Reading a nanobody interface with acyl carrier protein

The starting design is a 121-residue nanobody modelled against a bacterial acyl carrier protein, with all three binding loops touching the target. Its structures and every outcome below are computed, so no statement about affinity rests on a measurement.

Target sequence: MNNDVFEKVQAIIVEQFEKDPQEVTRDKLLVEDLELDSLDMFDFVCALEKEYDFHFEREMGSSVGTVGDIVEQLEQHLSK

Starting nanobody: QVQLVESGGGLVQAGGSLRLSCAASGFDSDFDFEAWYRQAPGKEREWVAAISYRGGRTRYADSVKGRFTISRDNAKNTVYLQMNSLKPEDTAVYYCNVNRLVGGLVFEEYWGQGTQVTVSA

Modelled complex:
Amino acid sequence: MNNDVFEKVQAIIVEQFEKDPQEVTRDKLLVEDLELDSLDMFDFVCALEKEYDFHFEREMGSSVGTVGDIVEQLEQHLSK
Amino acid sequence: QVQLVESGGGLVQAGGSLRLSCAASGFDSDFDFEAWYRQAPGKEREWVAAISYRGGRTRYADSVKGRFTISRDNAKNTVYLQMNSLKPEDTAVYYCNVNRLVGGLVFEEYWGQGTQVTVSA
Repeated sequence: MNNDVFEKVQAIIVEQFEKDPQEVTRDKLLVEDLELDSLDMFDFVCALEKEYDFHFEREMGSSVGTVGDIVEQLEQHLSK
Repeated sequence: QVQLVESGGGLVQAGGSLRLSCAASGFDSDFDFEAWYRQAPGKEREWVAAISYRGGRTRYADSVKGRFTISRDNAKNTVYLQMNSLKPEDTAVYYCNVNRLVGGLVFEEYWGQGTQVTVSA
């Protein structure tokens, strides 16, 4: 279990979208629970791609709904 | 096929105003958000303003806050950038950009050809 990626993702969401850290957990849905709209999602994706120096591809993104899904995708990328 | 046509650029004196338009055609569904970017000679393209398609939520770069207003006319499929209190540093080619979210985290984007805005001192 690796919390480093989760903590970075959580910090980005908290800082960029002014969320309470306690509300940003792995099981939270980005759109439905954290209420990110399309502009928020764009900014969030840009921040992640810059932080980890890669580009999300359609196959990776299609399985993402929760904070945990993003963390899993990023961890898989980093283990390459 | 999607086409974006910007218009409304031109030469204006500092302190003046211009209204840019971006007309979109050739698509079968709505975009998720629209944006304006600009590129001055010898500089990188920079973001200026954005508007979400649903809800009309807007965002602005710090350099244009209070001076520029982005808006959308859904009936005409047109996005506007009202530029007031123009400064010489606003001189640039202004580009319309539209985005559609596909695959959860991937955005499909389209760009216009650009319209020149020149602000004289």

Residues are numbered sequentially along each chain. In CDR1, Asp32 makes a backbone hydrogen bond to target Ser38, and Phe33 lies against target Ser38, Leu39 and Phe42. In CDR2, Ser52 and Arg59 rest on target Leu39, while Arg57 and Arg59 form salt bridges with the target's acidic patch of Asp37, Asp40 and Asp43. In CDR3, Leu105 meets target Val45, Phe56 and Val64, Val106 meets target Arg58, and Phe107 covers target Met41 and Phe42.

Each round makes substitutions in the nanobody and compares the result with the current lead, initially this starting design.

1. Q: What does valine in place of Ala50 do in CDR2? A: Predicted affinity holds level, and the starting design remains the lead. Alanine only grazes target Leu39. Valine offers more nonpolar surface, but the variant has no reliable pose to show whether it reaches further.

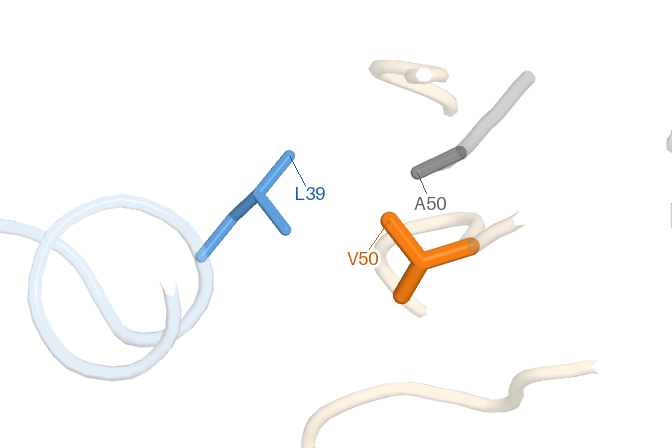
Valine in place of Ala50 near target Leu39, with the old side chain gray, the new one orange and target residues blue. In every panel, a dashed line is a polar contact in that particular model; the text counts only contacts that most of the models share.

2. Q: How about lysine in place of Arg57 in CDR2, with arginine in place of Gly104 in CDR3? A: Predicted affinity barely moves, and neither is kept. Arg57 pairs with target Asp37 and Asp40, while Gly104 skims target Met41 and Gly61. Lysine preserves the positive charge, but the new contacts cannot be modelled with confidence.

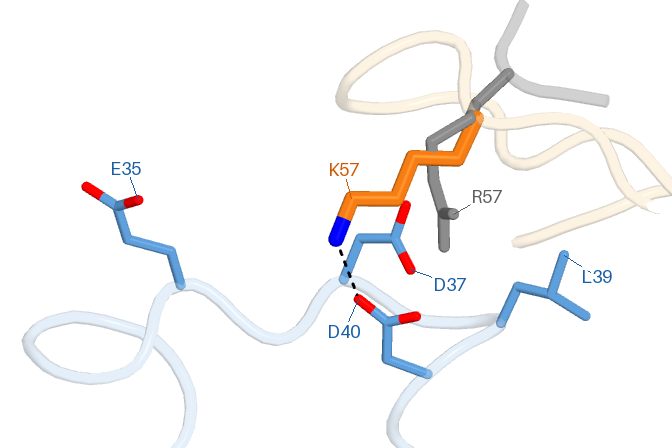
Lysine in place of Arg57, with target Glu35, Asp37, Leu39 and Asp40.

3. Q: What follows from aspartate in place of Gly103 in CDR3? A: Predicted affinity is about the same, so glycine stays. It makes only glancing contact with target Gly61 and Ser62, and an uncertain pose leaves the added charge without a known partner.

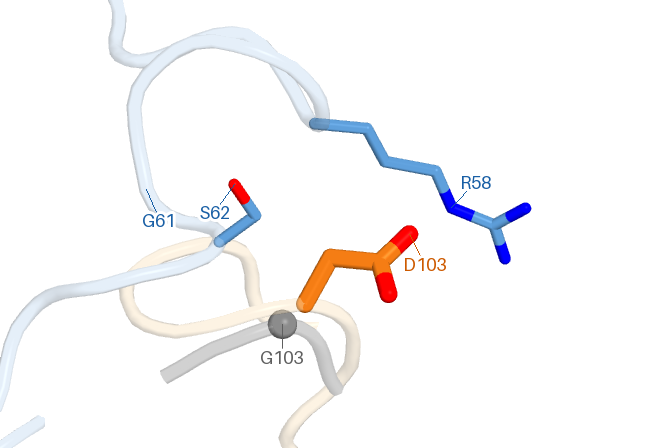
Aspartate in place of Gly103, with target Arg58, Gly61 and Ser62.

4. Q: What happens in CDR2 with phenylalanine in place of Arg57 and lysine in place of Arg59? A: Predicted affinity falls, and both are dropped. The arginines bridge to target Asp37, Asp40 and Asp43. Phenylalanine has no charge, and lysine offers fewer hydrogen-bond donors. Poorer pairing with the acidic patch is plausible, but there is no dependable pose, and either substitution could be responsible.

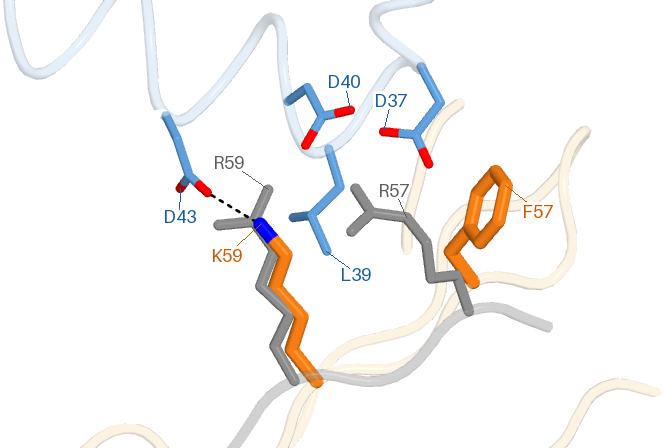
Phenylalanine in place of Arg57 and lysine in place of Arg59, with target Asp37, Leu39, Asp40 and Asp43.

5. Q: What does methionine in place of Phe107 do in CDR3? A: Predicted affinity falls, so phenylalanine stays. Its ring lies against target Met41 and Phe42 on a helix. A flexible chain probably covers that surface less well, though the variant's pose is too uncertain to confirm it.

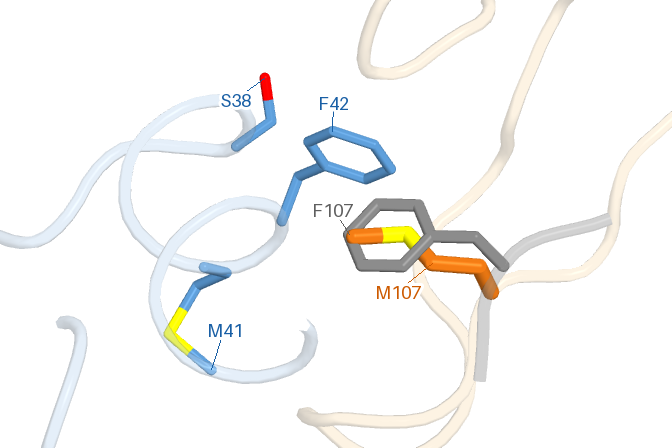
Methionine in place of Phe107, with target Ser38, Met41 and Phe42.

6. Q: How does asparagine in place of Phe31 fare in CDR1? A: Predicted affinity rises, and this becomes the current lead. Phenylalanine has no stable target contact, and asparagine only brushes target Ser38. Elsewhere, Ser52 gains a hydrogen bond to target Asp37 and Glu108 a salt bridge to target Arg58, while Asp32 loses its packing against Ser38. The benefit may come from a shift in how the nanobody sits.

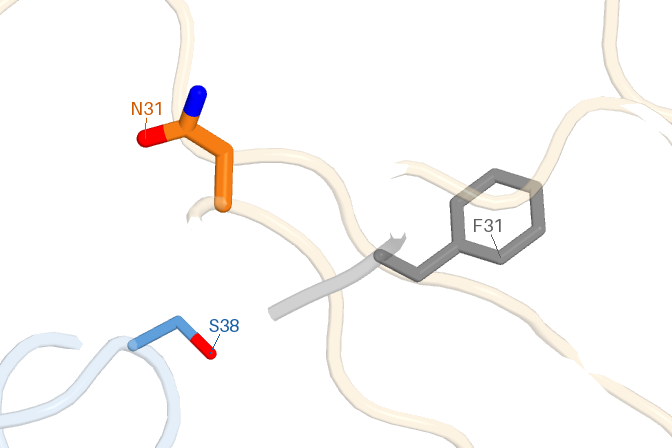
Asparagine in place of Phe31 near target Ser38, with the old binder laid onto the new pose.

7. Q: What about valine in place of Ser52 in CDR2? A: Predicted affinity is essentially unchanged, and serine stays. Valine keeps the contact with target Leu39 and trades the hydrogen bond to target Asp37 for packing. Arg59 also loses its salt bridge to target Asp40. The added nonpolar contact may offset these losses.

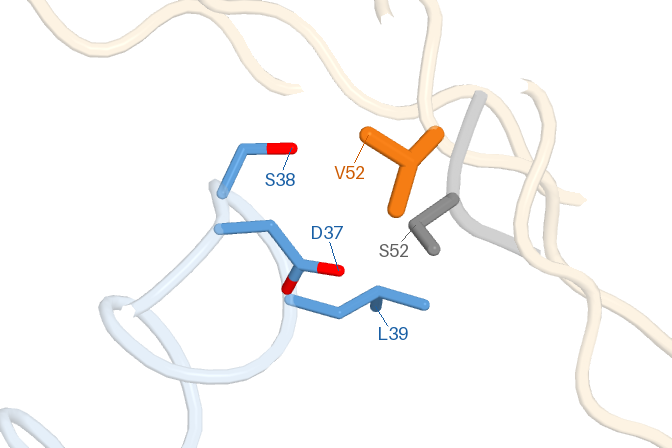
Valine in place of Ser52, with target Asp37, Ser38 and Leu39.

8. Q: What comes of threonine in place of Val106 and aspartate in place of Glu109, both in CDR3? A: Predicted affinity holds steady, and neither is adopted. Threonine, similar in shape to valine, still touches target Arg58 and adds target Glu57. Neither acid at 109 has a lasting target contact. Leu105 gains target Gly61, but Arg59 loses its bridge to target Asp40.

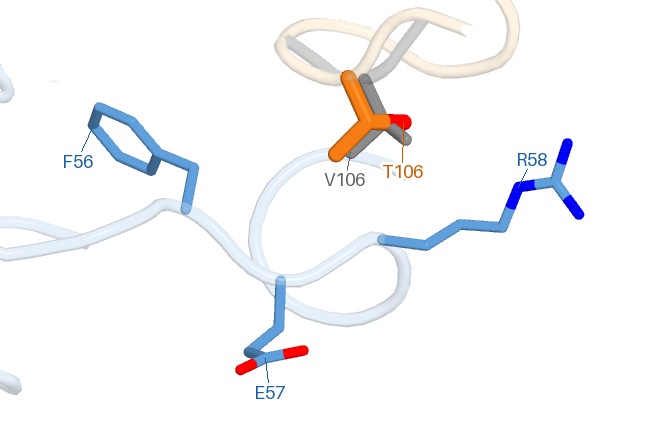
Threonine in place of Val106, with target Phe56, Glu57 and Arg58.

9. Q: And asparagine in place of Val106? A: Predicted affinity rises, giving a new lead. Valine merely rests on target Arg58, whereas asparagine also hydrogen-bonds to its backbone and reaches target Gly61. Leu105 gains contact with Gly61 too, though Glu108 loses its salt bridge to Arg58. The amide seems to supply a bond that threonine's shorter side chain does not.

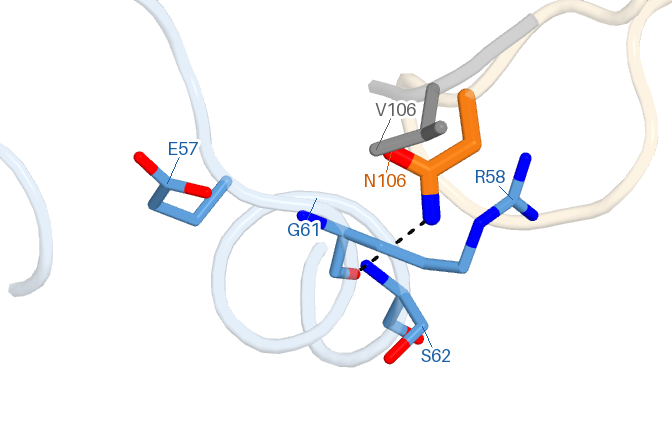
Asparagine in place of Val106, with target Glu57, Arg58, Gly61 and Ser62.

10. Q: What happens with serine in place of Asp32 in CDR1 and leucine in place of Ile51 in CDR2? A: Predicted affinity falls, and the lead stands. Serine keeps the backbone hydrogen bond to target Ser38, and leucine, like isoleucine, hardly reaches target Leu39. These contacts do not explain the decline.

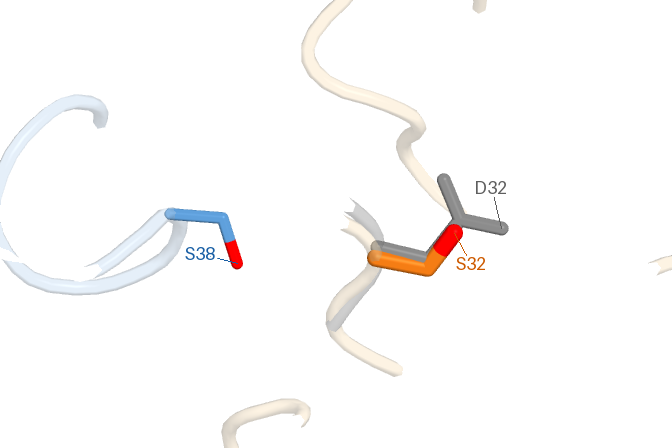
Serine in place of Asp32, with target Ser38.

11. Q: What does tryptophan in place of Phe107 do? A: Predicted affinity falls, so phenylalanine is retained. Tryptophan keeps target Met41 and Phe42, adds Val45, and hydrogen-bonds to Ser38 where phenylalanine only packs. However, the backbone bond to target Ser38 passes from Asp32 to Asn31, and Asn106 loses target Gly61. The larger ring may displace its neighbours.

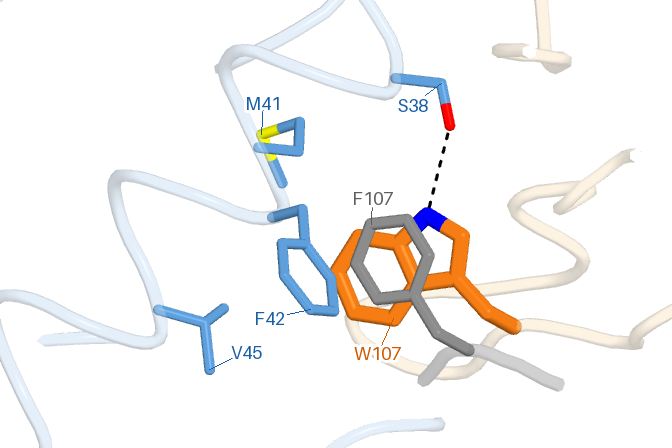
Tryptophan in place of Phe107, with target Ser38, Met41, Phe42 and Val45.

12. Q: How do tyrosine in place of Phe33 in CDR1 and glutamine in place of Glu108 in CDR3 fare? A: Predicted affinity falls, and both are discarded. Tyrosine keeps the packing on target Ser38, Leu39 and Phe42 and adds a backbone hydrogen bond to Ser38. Glutamine loses glutamate's faint contact with target Arg58. Either the lost charge or a hydroxyl beside nonpolar residues could be costly.

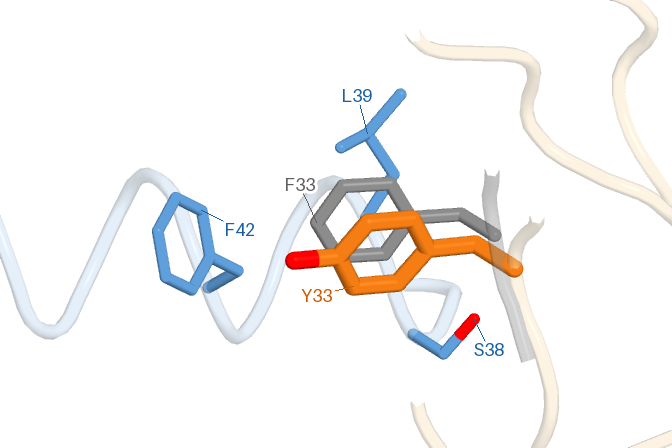
Tyrosine in place of Phe33, with target Ser38, Leu39 and Phe42.

13. Q: What follows from lysine in place of Arg59 with serine in place of Leu105? A: Predicted affinity falls sharply, and the lead is unchanged. Arg59 pairs with target Asp43. Leu105 nestles among target Val45, Phe56, Gly61, Val64 and Ile70, with a backbone-to-backbone hydrogen bond to Gly61. The variant has no trustworthy pose. Small, polar serine would leave that hydrophobic pocket unfilled, but lysine may share the blame.

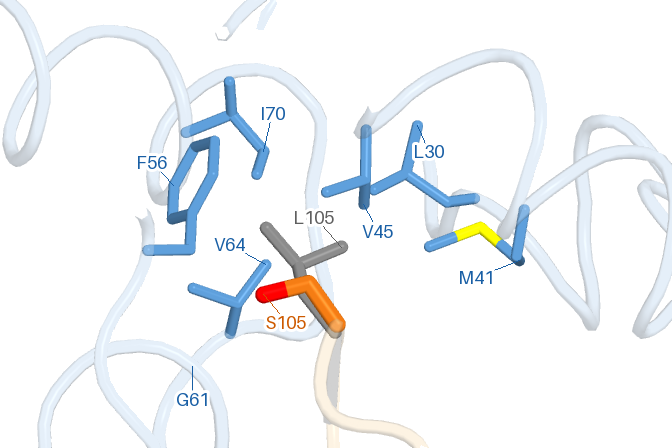
Serine in place of Leu105, with target Leu30, Met41, Val45, Phe56, Gly61, Val64 and Ile70.

14. Q: What about asparagine in place of Arg57 with isoleucine in place of Leu105? A: Predicted affinity rises, and both enter the current lead. Asparagine replaces a salt bridge to target Asp40 with hydrogen bonds to Asp37 and Asp40. Isoleucine keeps leucine's contacts and adds target Met41, which Leu101 gives up. Arg59 regains target Leu39. Both new side chains suit their surroundings, and their contributions cannot be separated.

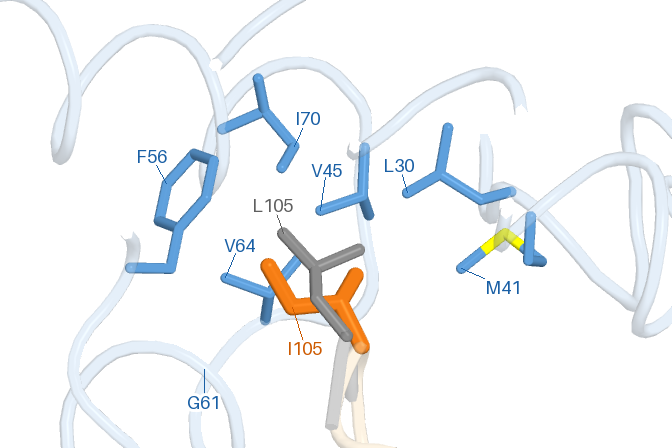
Isoleucine in place of Leu105, with target Leu30, Met41, Val45, Phe56, Gly61, Val64 and Ile70.

15. Q: What does proline in place of Gly104 do in CDR3? A: Predicted affinity falls steeply, so glycine stays. Glycine skims target Met41, Gly61, Ser62 and Val64. Proline settles on Val64, and Leu101 gains target Ser38 and Met41. Ile105, however, loses target Met41, Ile70 and its backbone bond to Gly61. Proline restricts the backbone and may strain this version of the loop.

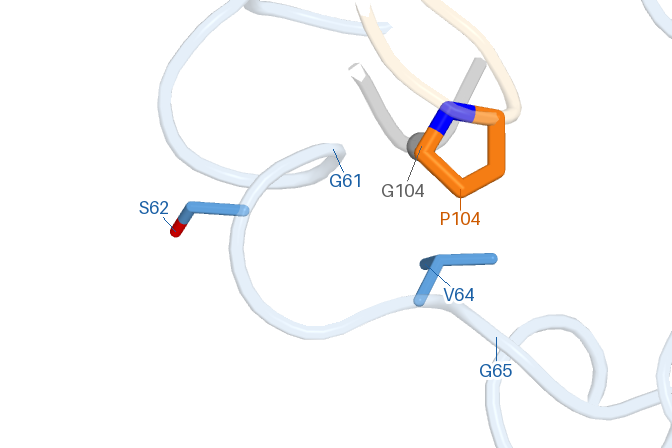
Proline in place of Gly104, with target Gly61, Ser62, Val64 and Gly65.

16. Q: How does lysine in place of Gly103 fare? A: Predicted affinity shows no real change, and the lead stands. Glycine brushes target Gly61 and Ser62, while lysine leans on Ser62 without forming a salt bridge. Leu101 regains target Met41. The position appears to have room for a long side chain.

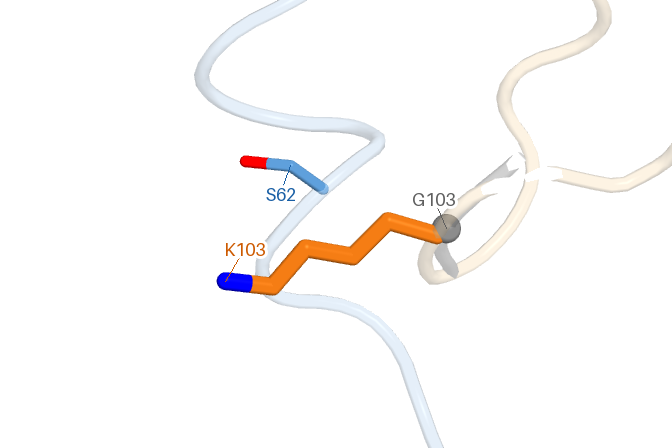
Lysine in place of Gly103, with target Ser62.

17. Q: What happens with valine in place of Ala50 and aspartate in place of Glu108? A: Predicted affinity rises, and both are carried forward. Valine sits against target Leu39, as alanine does in the lead, and aspartate keeps the lead's salt bridge to target Arg58. Asn57 and Arg59 lose their bonds to target Asp40, and Arg59 leaves Leu39. The contacts do not account for the gain, and valine's neutral result in round 1 comes from a different background.

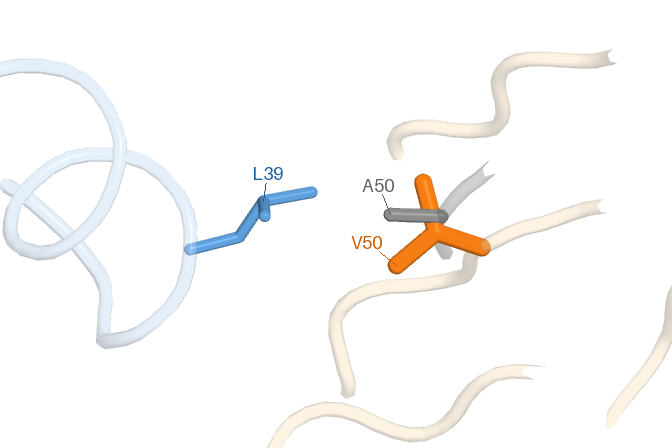
Valine in place of Ala50, with target Leu39.

18. Q: What comes of lysine in place of Gly103 together with proline in place of Gly104? A: Predicted affinity rises, making this the current lead. Where the glycines only graze the target, lysine rests on its Gly61 and proline on its Val64. Leu101 gains target Met41 and Ile105 gains target Met60. Ile105 suffers the same losses as in round 15, so those alone cannot explain that fall. Lysine may help the loop accommodate proline, though Val50 and Asp108 are also new since then.

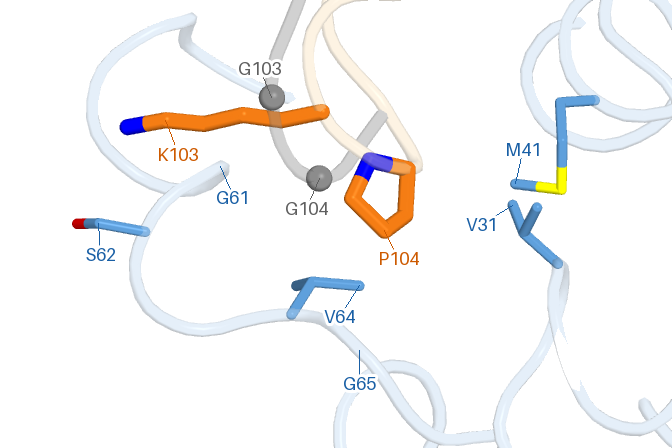
Lysine in place of Gly103 and proline in place of Gly104, with target Val31, Met41, Gly61, Ser62, Val64 and Gly65.

19. Q: What do threonine in place of Asp28 and serine in place of Asp32 do in CDR1? A: Predicted affinity stays about level, and neither is kept. Position 28 has no stable target contact either way. Serine preserves the backbone bond to target Ser38, while Ser52 loses its hydrogen bond to target Asp37. This tolerance hints that Leu51 contributes to the fall in round 10, without proving it.

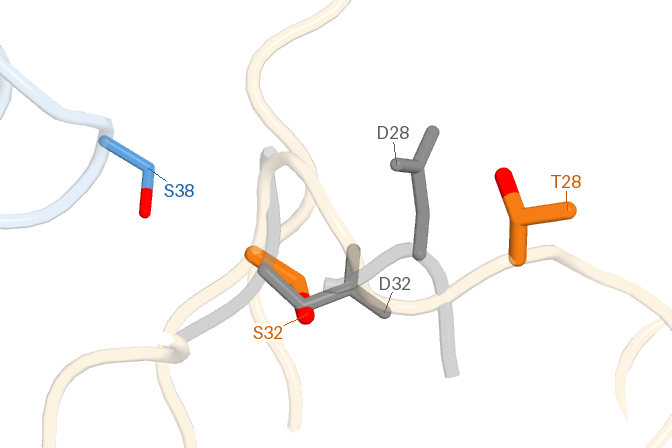
Threonine in place of Asp28 and serine in place of Asp32, with target Ser38.

The best design is the lead from round 18, with a confidently modelled interface and a predicted affinity far above the start. It carries Asn31, Val50, Asn57, Lys103, Pro104, Ile105, Asn106 and Asp108.

Final nanobody: QVQLVESGGGLVQAGGSLRLSCAASGFDSDNDFEAWYRQAPGKEREWVAVISYRGGNTRYADSVKGRFTISRDNAKNTVYLQMNSLKPEDTAVYYCNVNRLVKPINFDEYWGQGTQVTVSA

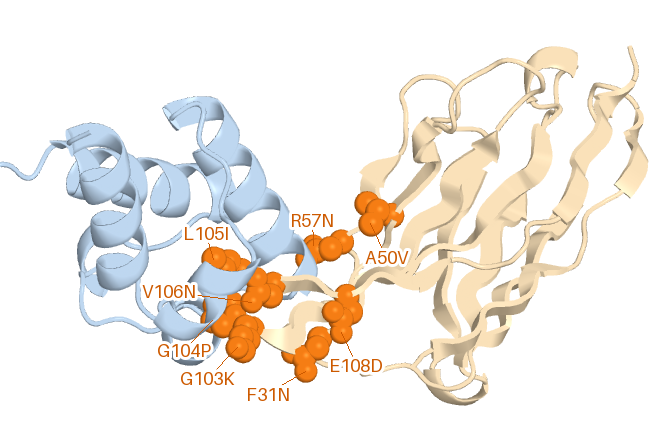
The final complex, with the target pale blue, the binder pale orange and side chains that differ from the start as orange spheres.

The predictions favor a hydrophobic core with polar partners at its edges. At nanobody position 105, they favor a branched nonpolar side chain against target Val45, Phe56 and Val64. Phenylalanines at 33 and 107 cover the target's helical face around Leu39, Met41 and Phe42, supported by Val50 and Leu101. Target Arg58 is best served by asparagine at 106, which bonds to its backbone, and an acid at 108, which pairs with its charge. On the acidic side, Arg59 pairs with target Asp43 and Ser52 bonds to Asp37, while position 57 can do without a charge. Position 32 holds target Ser38 through the backbone, and asparagine is preferred to phenylalanine at neighbouring 31.

The predictions disfavor methionine or tryptophan at 107. Lysine at 59, serine at 105, tyrosine at 33, glutamine at 108 and leucine at 51 deserve caution, although each is tested only alongside another substitution. Proline at 104 is favored only in the later loop that includes Lys103, so neighbouring substitutions in CDR3 are best judged together.